Scientist: The target is 8-oxo-dGTP diphosphatase from Paenibacillus: MLHLRKIHVALVWITDDAGNVLLVKNVKGDRTYWDLPGGAVEEGETFEQAAVREAREETGLHVVLTGLSSLREKIFSETGSHAVIVTFFAQITHGEMSCQGDPDQDIAELRWADMDTARRLMPALFEELRLSSAGDNYAYHGTV

The starting minibinder is: MKNVKRRGNQEYKDKNGKYMAKLFLIFKDGTKKSKTFEISEKLWNRLKNDEKFYDIAVKRLFELFAEGDDEAFEKFLEKLK

Backbone model:
Amino acid sequence: MLHLRKIHVALVWITDDAGNVLLVKNVKGDRTYWDLPGGAVEEGETFEQAAVREAREETGLHVVLTGLSSLREKIFSETGSHAVIVTFFAQITHGEMSCQGDPDQDIAELRWADMDTARRLMPALFEELRLSSAGDNYAYHGTV
Amino acid sequence: MKNVKRRGNQEYKDKNGKYMAKLFLIFKDGTKKSKTFEISEKLWNRLKNDEKFYDIAVKRLFELFAEGDDEAFEKFLEKLK
Repeated sequence: MLHLRKIHVALVWITDDAGNVLLVKNVKGDRTYWDLPGGAVEEGETFEQAAVREAREETGLHVVLTGLSSLREKIFSETGSHAVIVTFFAQITHGEMSCQGDPDQDIAELRWADMDTARRLMPALFEELRLSSAGDNYAYHGTV
Repeated sequence: MKNVKRRGNQEYKDKNGKYMAKLFLIFKDGTKKSKTFEISEKLWNRLKNDEKFYDIAVKRLFELFAEGDDEAFEKFLEKLK
């Protein structure tokens, strides 16, 4: 690989009081799949800012981040992309949903799923979490 | 679905052990609708274990709910058992 375009992605675990996790249905070409809310970090944003913004945009929920769930990397050789993916735990601060109208916009679909269902719907994510679940905690303190 | 910004589904057991589903819609103008109804244990298990069935059944329930056709909604729900 000569050069990879770097993509920064922020995802969030949003849970309700019953321990269900909020999932968003994604459409890519002819395939659909469920994933955590999130998306690309935009110019001038931190990962945390992107996580909070994407939660609001995709679910209408306002959240605060409560910790780091995982940091992952993926190389997509077909597109030549190197993705750095940060996933946060989040807590809902208020559940008032806001709608932004766009008559040509695709309908975003949400699903509150229990953890068994989420595992079946996102098997790669849960396998990656299992591989990293040795109890390691680290704090990133900025510049290396 | 006309003028729908976001839709969502939650399946849960209530305090009496009944299997429940809640659908919600958020329209582009900001109005919200929700509908809560009981489902059978058989339907509950099928929804959890058959994602193709989930997609078809839930999509149709949302369409009927968004149109406000309560009779067609109940007929379709009864057909799913």

Colleague: Every structure and outcome here is a computed prediction, with no laboratory measurement behind it.

Scientist: What does V4A/E51V do, in the binder's opening loop and second helix?

Colleague: The starting design has no reliable placement on the target, so neither residue has known partners. The candidate ranks lower. It also lacks a reliable placement, leaving no contacts to explain why.

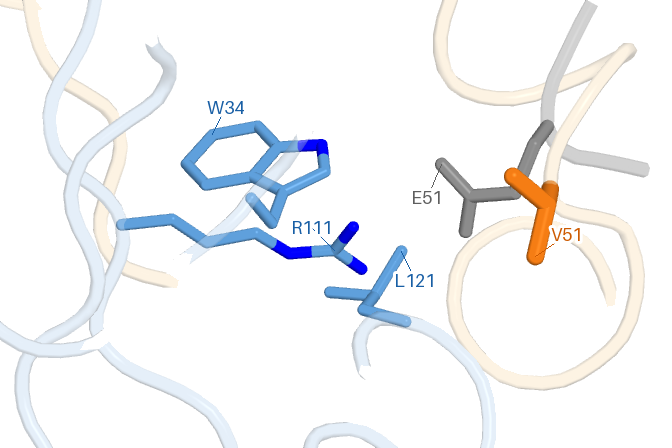
E51V near target W34, R111 and L121, with the old side chain gray, the new one orange and target residues blue. Each close-up shows one of several predicted models, with close polar atoms joined by dashes; the text follows the consensus of the predictions, so the two can differ.

Scientist: And R7T/N49H, in the first strand and first helix?

Colleague: Removing this positive charge and adding a ring is predicted to be neutral. The binding position stays uncertain.

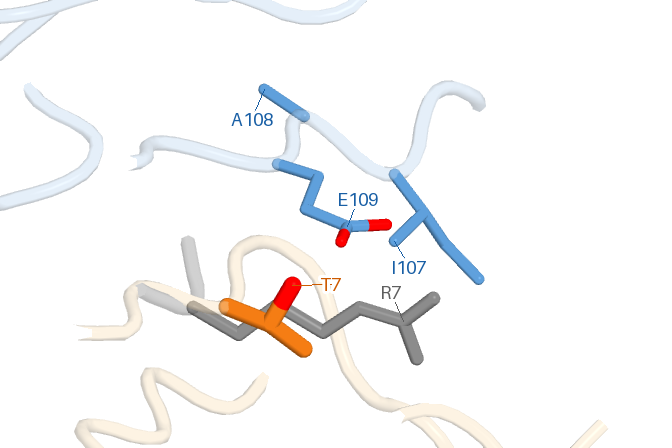
R7T near target I107, A108 and E109.

Scientist: What about K48Y/F62L, one in each of those helices?

Colleague: Predicted affinity is lower. Neither version docks convincingly, so the cause is unclear.

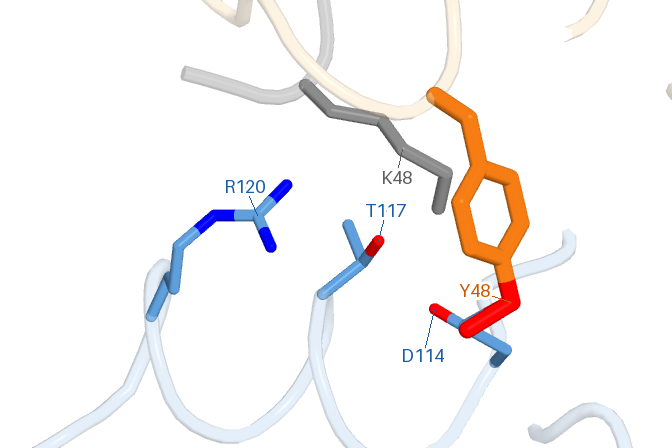
K48Y near target D114, T117 and R120.

Scientist: How does R7M/Y54L fare, in the first strand and second helix?

Colleague: These hydrophobic replacements are predicted to be deleterious, again without trustworthy contacts. The starting design remains the baseline.

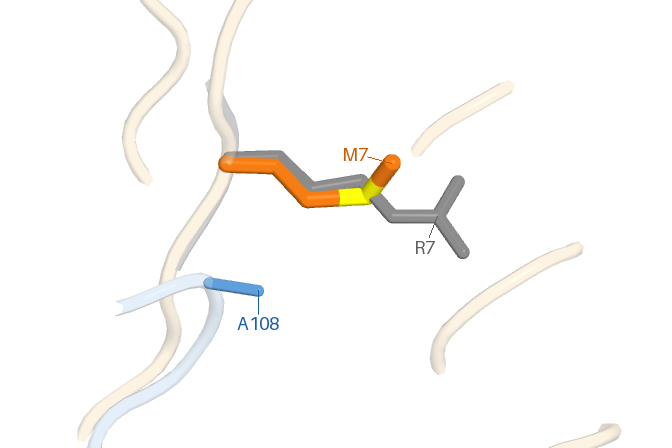
R7M near target A108, with the old binder laid onto the new pose.

Scientist: What about R6M/F62W, in the same strand and helix?

Colleague: This candidate ranks far higher and becomes the baseline. It has a defined placement: binder M6 nestles against target M97, S98, C99, A108 and L110, while binder W62 rests on target E109. Methionine probably suits that largely nonpolar patch better than charged arginine, though either substitution could drive the gain.

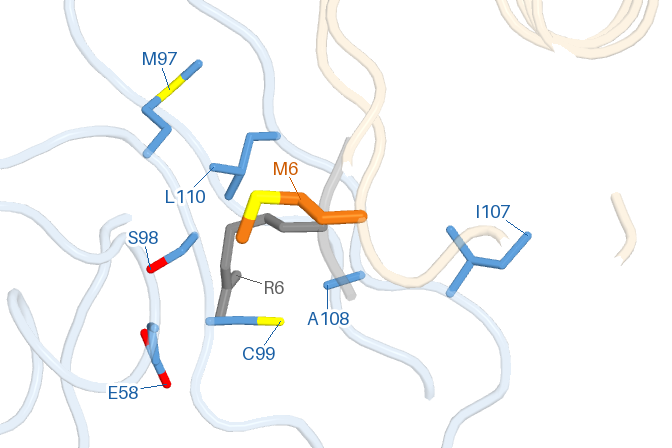
R6M with target E58, M97, S98, C99, I107, A108 and L110.

Scientist: Next is N9Y/Q10R. What do the old residues touch?

Colleague: Along the first strand, binder N9 pairs its backbone with target L110 and W112. Binder Q10 hydrogen-bonds to target D16 and lies against W112. The substitutions are predicted to stabilize the complex, and both join the baseline. Y9 keeps the pairing, while R10 keeps the packing and forms a salt bridge with D16, a plausible source of the gain. Binder K48 also picks up a hydrogen bond to target R120 involving the backbone.

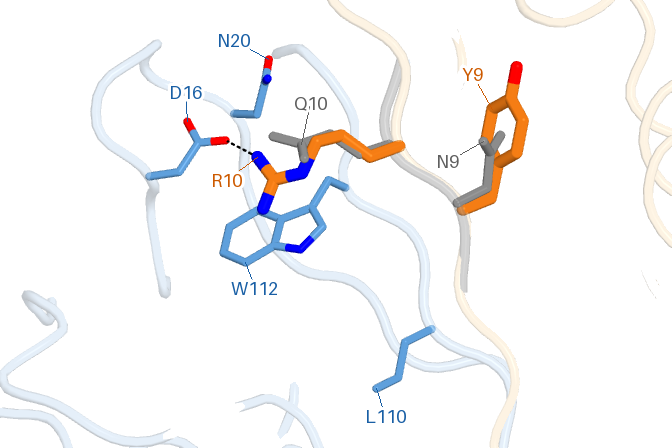
N9Y/Q10R with target D16, N20, L110 and W112.

Scientist: What happens with K48N/D55Q in the helices?

Colleague: Binder K48 and D55 form salt bridges with target D114 and K25, respectively, though each also sits near a like charge, target R120 and E109. K48 hydrogen-bonds to T117 and R120 too. The candidate ranks lower. N48 keeps those hydrogen bonds and Q55 makes one to K25, but both bridges disappear. The attractions apparently outweigh the repulsions.

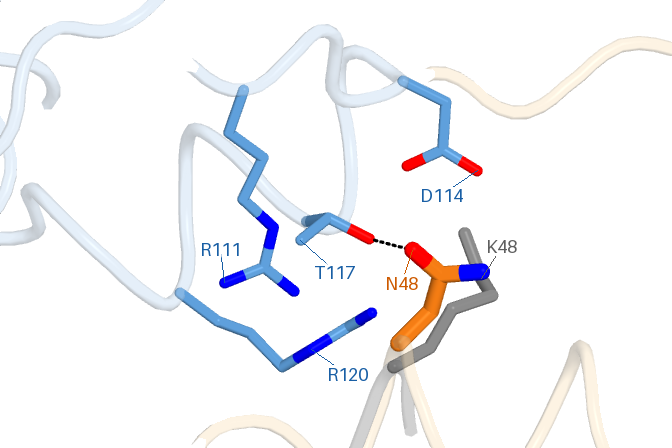
K48N with target R111, D114, T117 and R120.

Scientist: And M6E/R7E?

Colleague: Binder M6 covers the patch around target L110. Binder R7 pairs its backbone with target A108 and L110, packs against I107 and E109, and forms a salt bridge with E109. Predicted affinity is far lower, and the reliable placement is lost. One glutamate would probably face nonpolar surface, and the other a like charge.

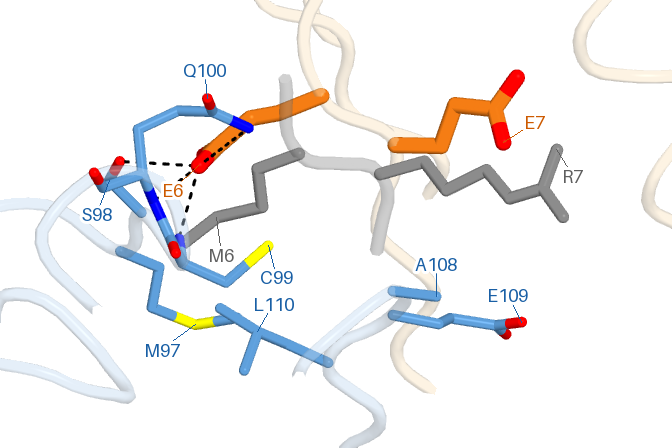
M6E/R7E with target M97, S98, C99, Q100, A108, E109 and L110.

Scientist: What about L47N/Y54F?

Colleague: Both helical residues meet target R111, L47 through a backbone hydrogen bond and Y54 through packing. The pair is predicted to be strongly deleterious. Both contacts survive, so they don't explain it. Perhaps leucine supports the binder's fold, or the tyrosine hydroxyl matters.

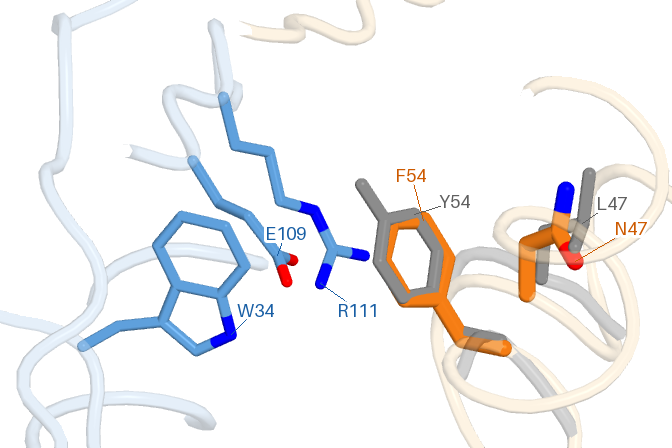
L47N/Y54F with target W34, E109 and R111.

Scientist: How about R7Q/E51N?

Colleague: Binder R7 has its salt bridge to target E109. Binder E51 forms another with target R111, hydrogen-bonds to W34 and leans on L121. This candidate is predicted to destabilize the complex. Q7 keeps the pairing and packing, with a hydrogen bond replacing its bridge, but the shorter N51 hardly reaches its three partners. That loss may matter more.

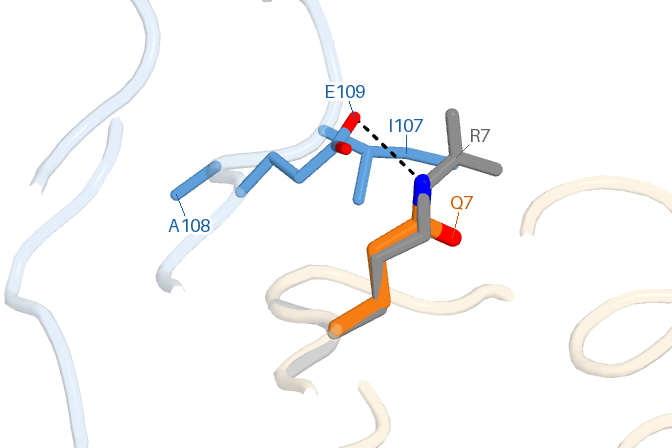
R7Q with target I107, A108 and E109.

Scientist: What does M6I/Y54H do?

Colleague: Binder M6 spans the patch around target L110, and binder Y54 lies against target R111. The candidate ranks far lower. I6 still touches S98, C99 and L110 but loses M97 and A108, while H54 keeps its packing and adds a hydrogen bond to R111. Branched isoleucine may fit worse than flexible methionine, but histidine could also be responsible.

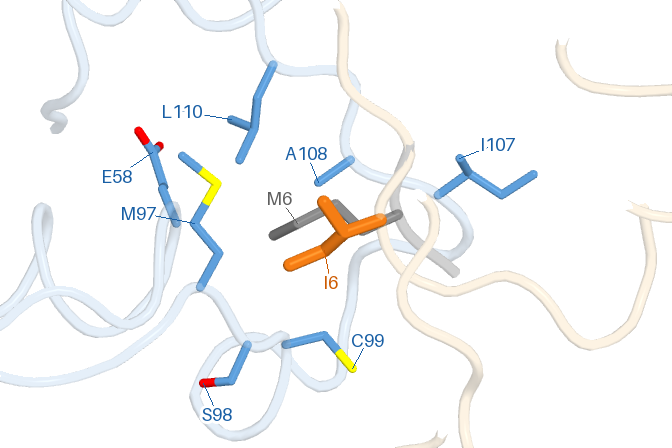
M6I with target E58, M97, S98, C99, I107, A108 and L110.

Scientist: And Y9E/R10G?

Colleague: Binder Y9 supplies backbone pairing, while binder R10 engages target D16 and W112. Predicted affinity is lower. E9 preserves the pairing, but G10 loses the salt bridge and only grazes W112. Glycine's flexibility may also loosen the strand.

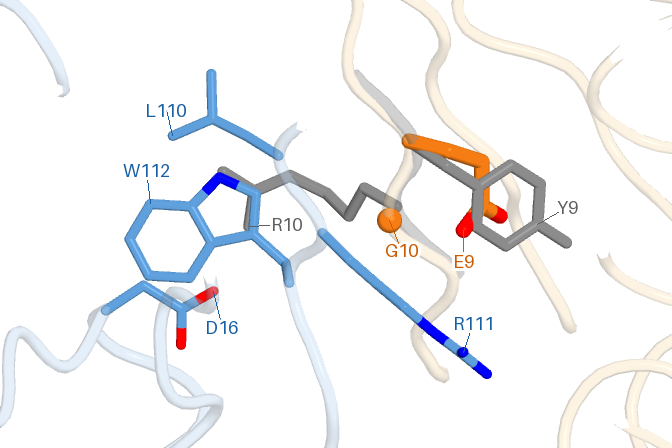
Y9E/R10G with target D16, L110, R111 and W112.

Scientist: What about R7T/K48E?

Colleague: The binder's R7 and K48 form salt bridges with target E109 and D114. Replacing them is predicted to destabilize the complex greatly, and no dependable placement remains. E48 would plausibly repel D114. R7T appeared in an earlier neutral candidate, but that design had no firm placement to lose, so threonine may contribute too.

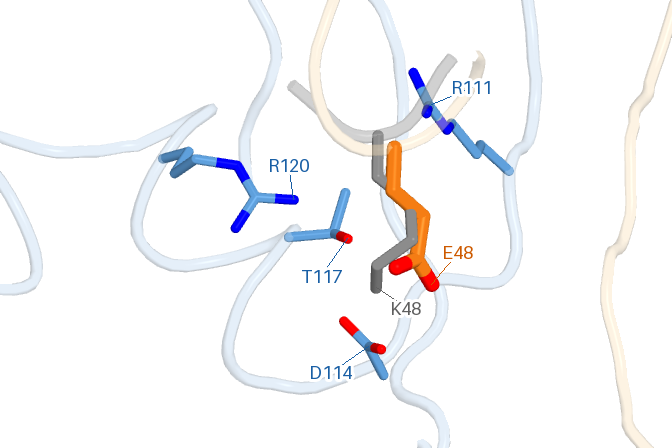
K48E with target R111, D114, T117 and R120.

Scientist: How does R10Y/E11D fare?

Colleague: Binder R10 engages target D16 and W112, while binder E11 just brushes target N20. The candidate ranks below the baseline. Y10 still packs against W112 but cannot form the salt bridge, and D11 has no lasting contact. As with glycine, this suggests that position 10 benefits from positive charge.

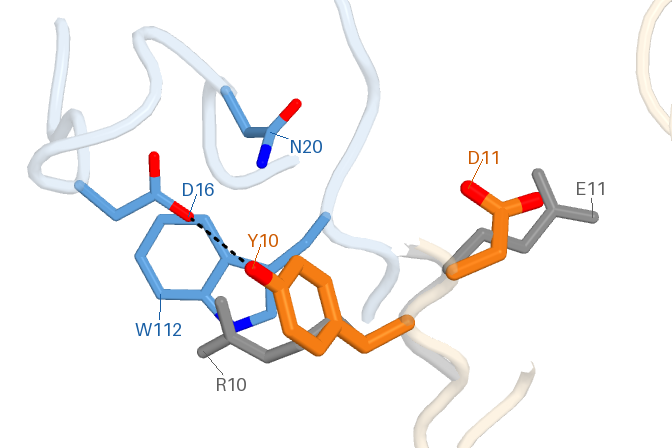
R10Y/E11D with target D16, N20 and W112.

Scientist: What about R7K/G8A?

Colleague: Binder R7 lies along target I107 and E109, and binder G8 scarcely meets target L110. The pair is predicted to be neutral, so the baseline stands. Lysine reproduces arginine's contacts, including the salt bridge. Alanine now packs against L110, but one methyl group may add too little to matter.

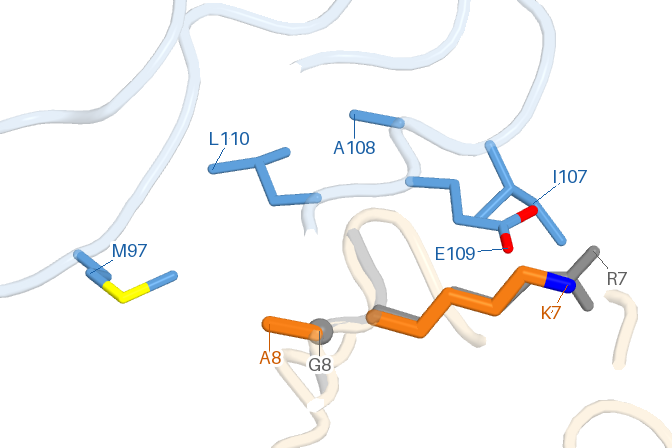
R7K/G8A with target M97, I107, A108, E109 and L110.

Scientist: And R7I/G8I?

Colleague: Again, binder R7 has its bridge to target E109, and G8 has almost no contact. Predicted affinity is higher, and both substitutions are kept. I7 gives up E109 but retains the backbone pairing and I107 packing, while I8 covers target M97 and L110. Binder M6 loses M97, and binder W62 shifts from target E109 to I107. Added nonpolar contact and isoleucine's preference for strands probably outweigh the lost bridge, though the two substitutions cannot be separated.

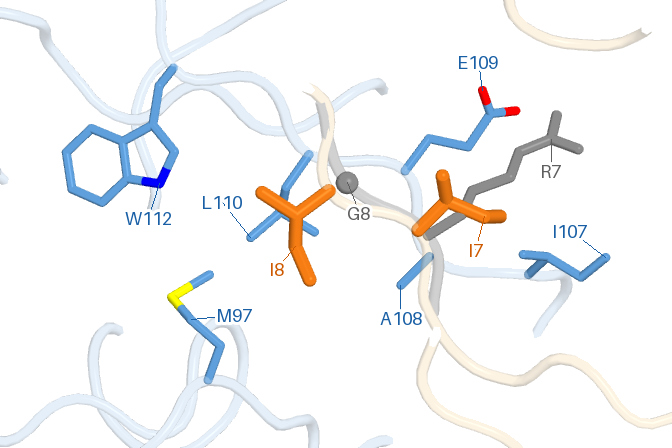
R7I/G8I with target M97, I107, A108, E109, L110 and W112.

Scientist: Which design ranks highest overall?

Colleague: The one carrying R6M/R7I/G8I/N9Y/Q10R/F62W, which ranks far above the start and has a confidently predicted interface: MKNVKMIIYREYKDKNGKYMAKLFLIFKDGTKKSKTFEISEKLWNRLKNDEKFYDIAVKRLWELFAEGDDEAFEKFLEKLK

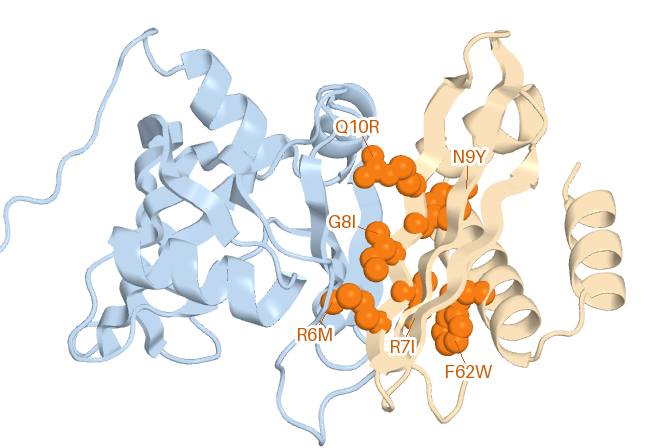
The final complex, with the target pale blue, the binder pale orange and side chains that differ from the start as orange spheres.

Scientist: So what does this target want from a binder?

Colleague: The predictions favor a strand that pairs, through binder positions 5, 7 and 9, with the backbone of target A108, L110 and W112. They favor methionine at 6 and a sizeable hydrophobic residue at 8 over the patch around target L110, plus a positive side chain at 10 for target D16. Position 7 can be isoleucine against target I107, at least alongside I8, and binder W62 covers I107 too.

In the helices, they favor complementary charges: binder K48 for target D114, E51 for R111 and D55 for K25. Binder Y54, against target W34 and R111, is best kept, as is binder L47.

They disfavor acidic residues at 6, 7 and 48, glycine at 10, and shortening E51. Because the substitutions all come in pairs, each single-position preference remains an inference.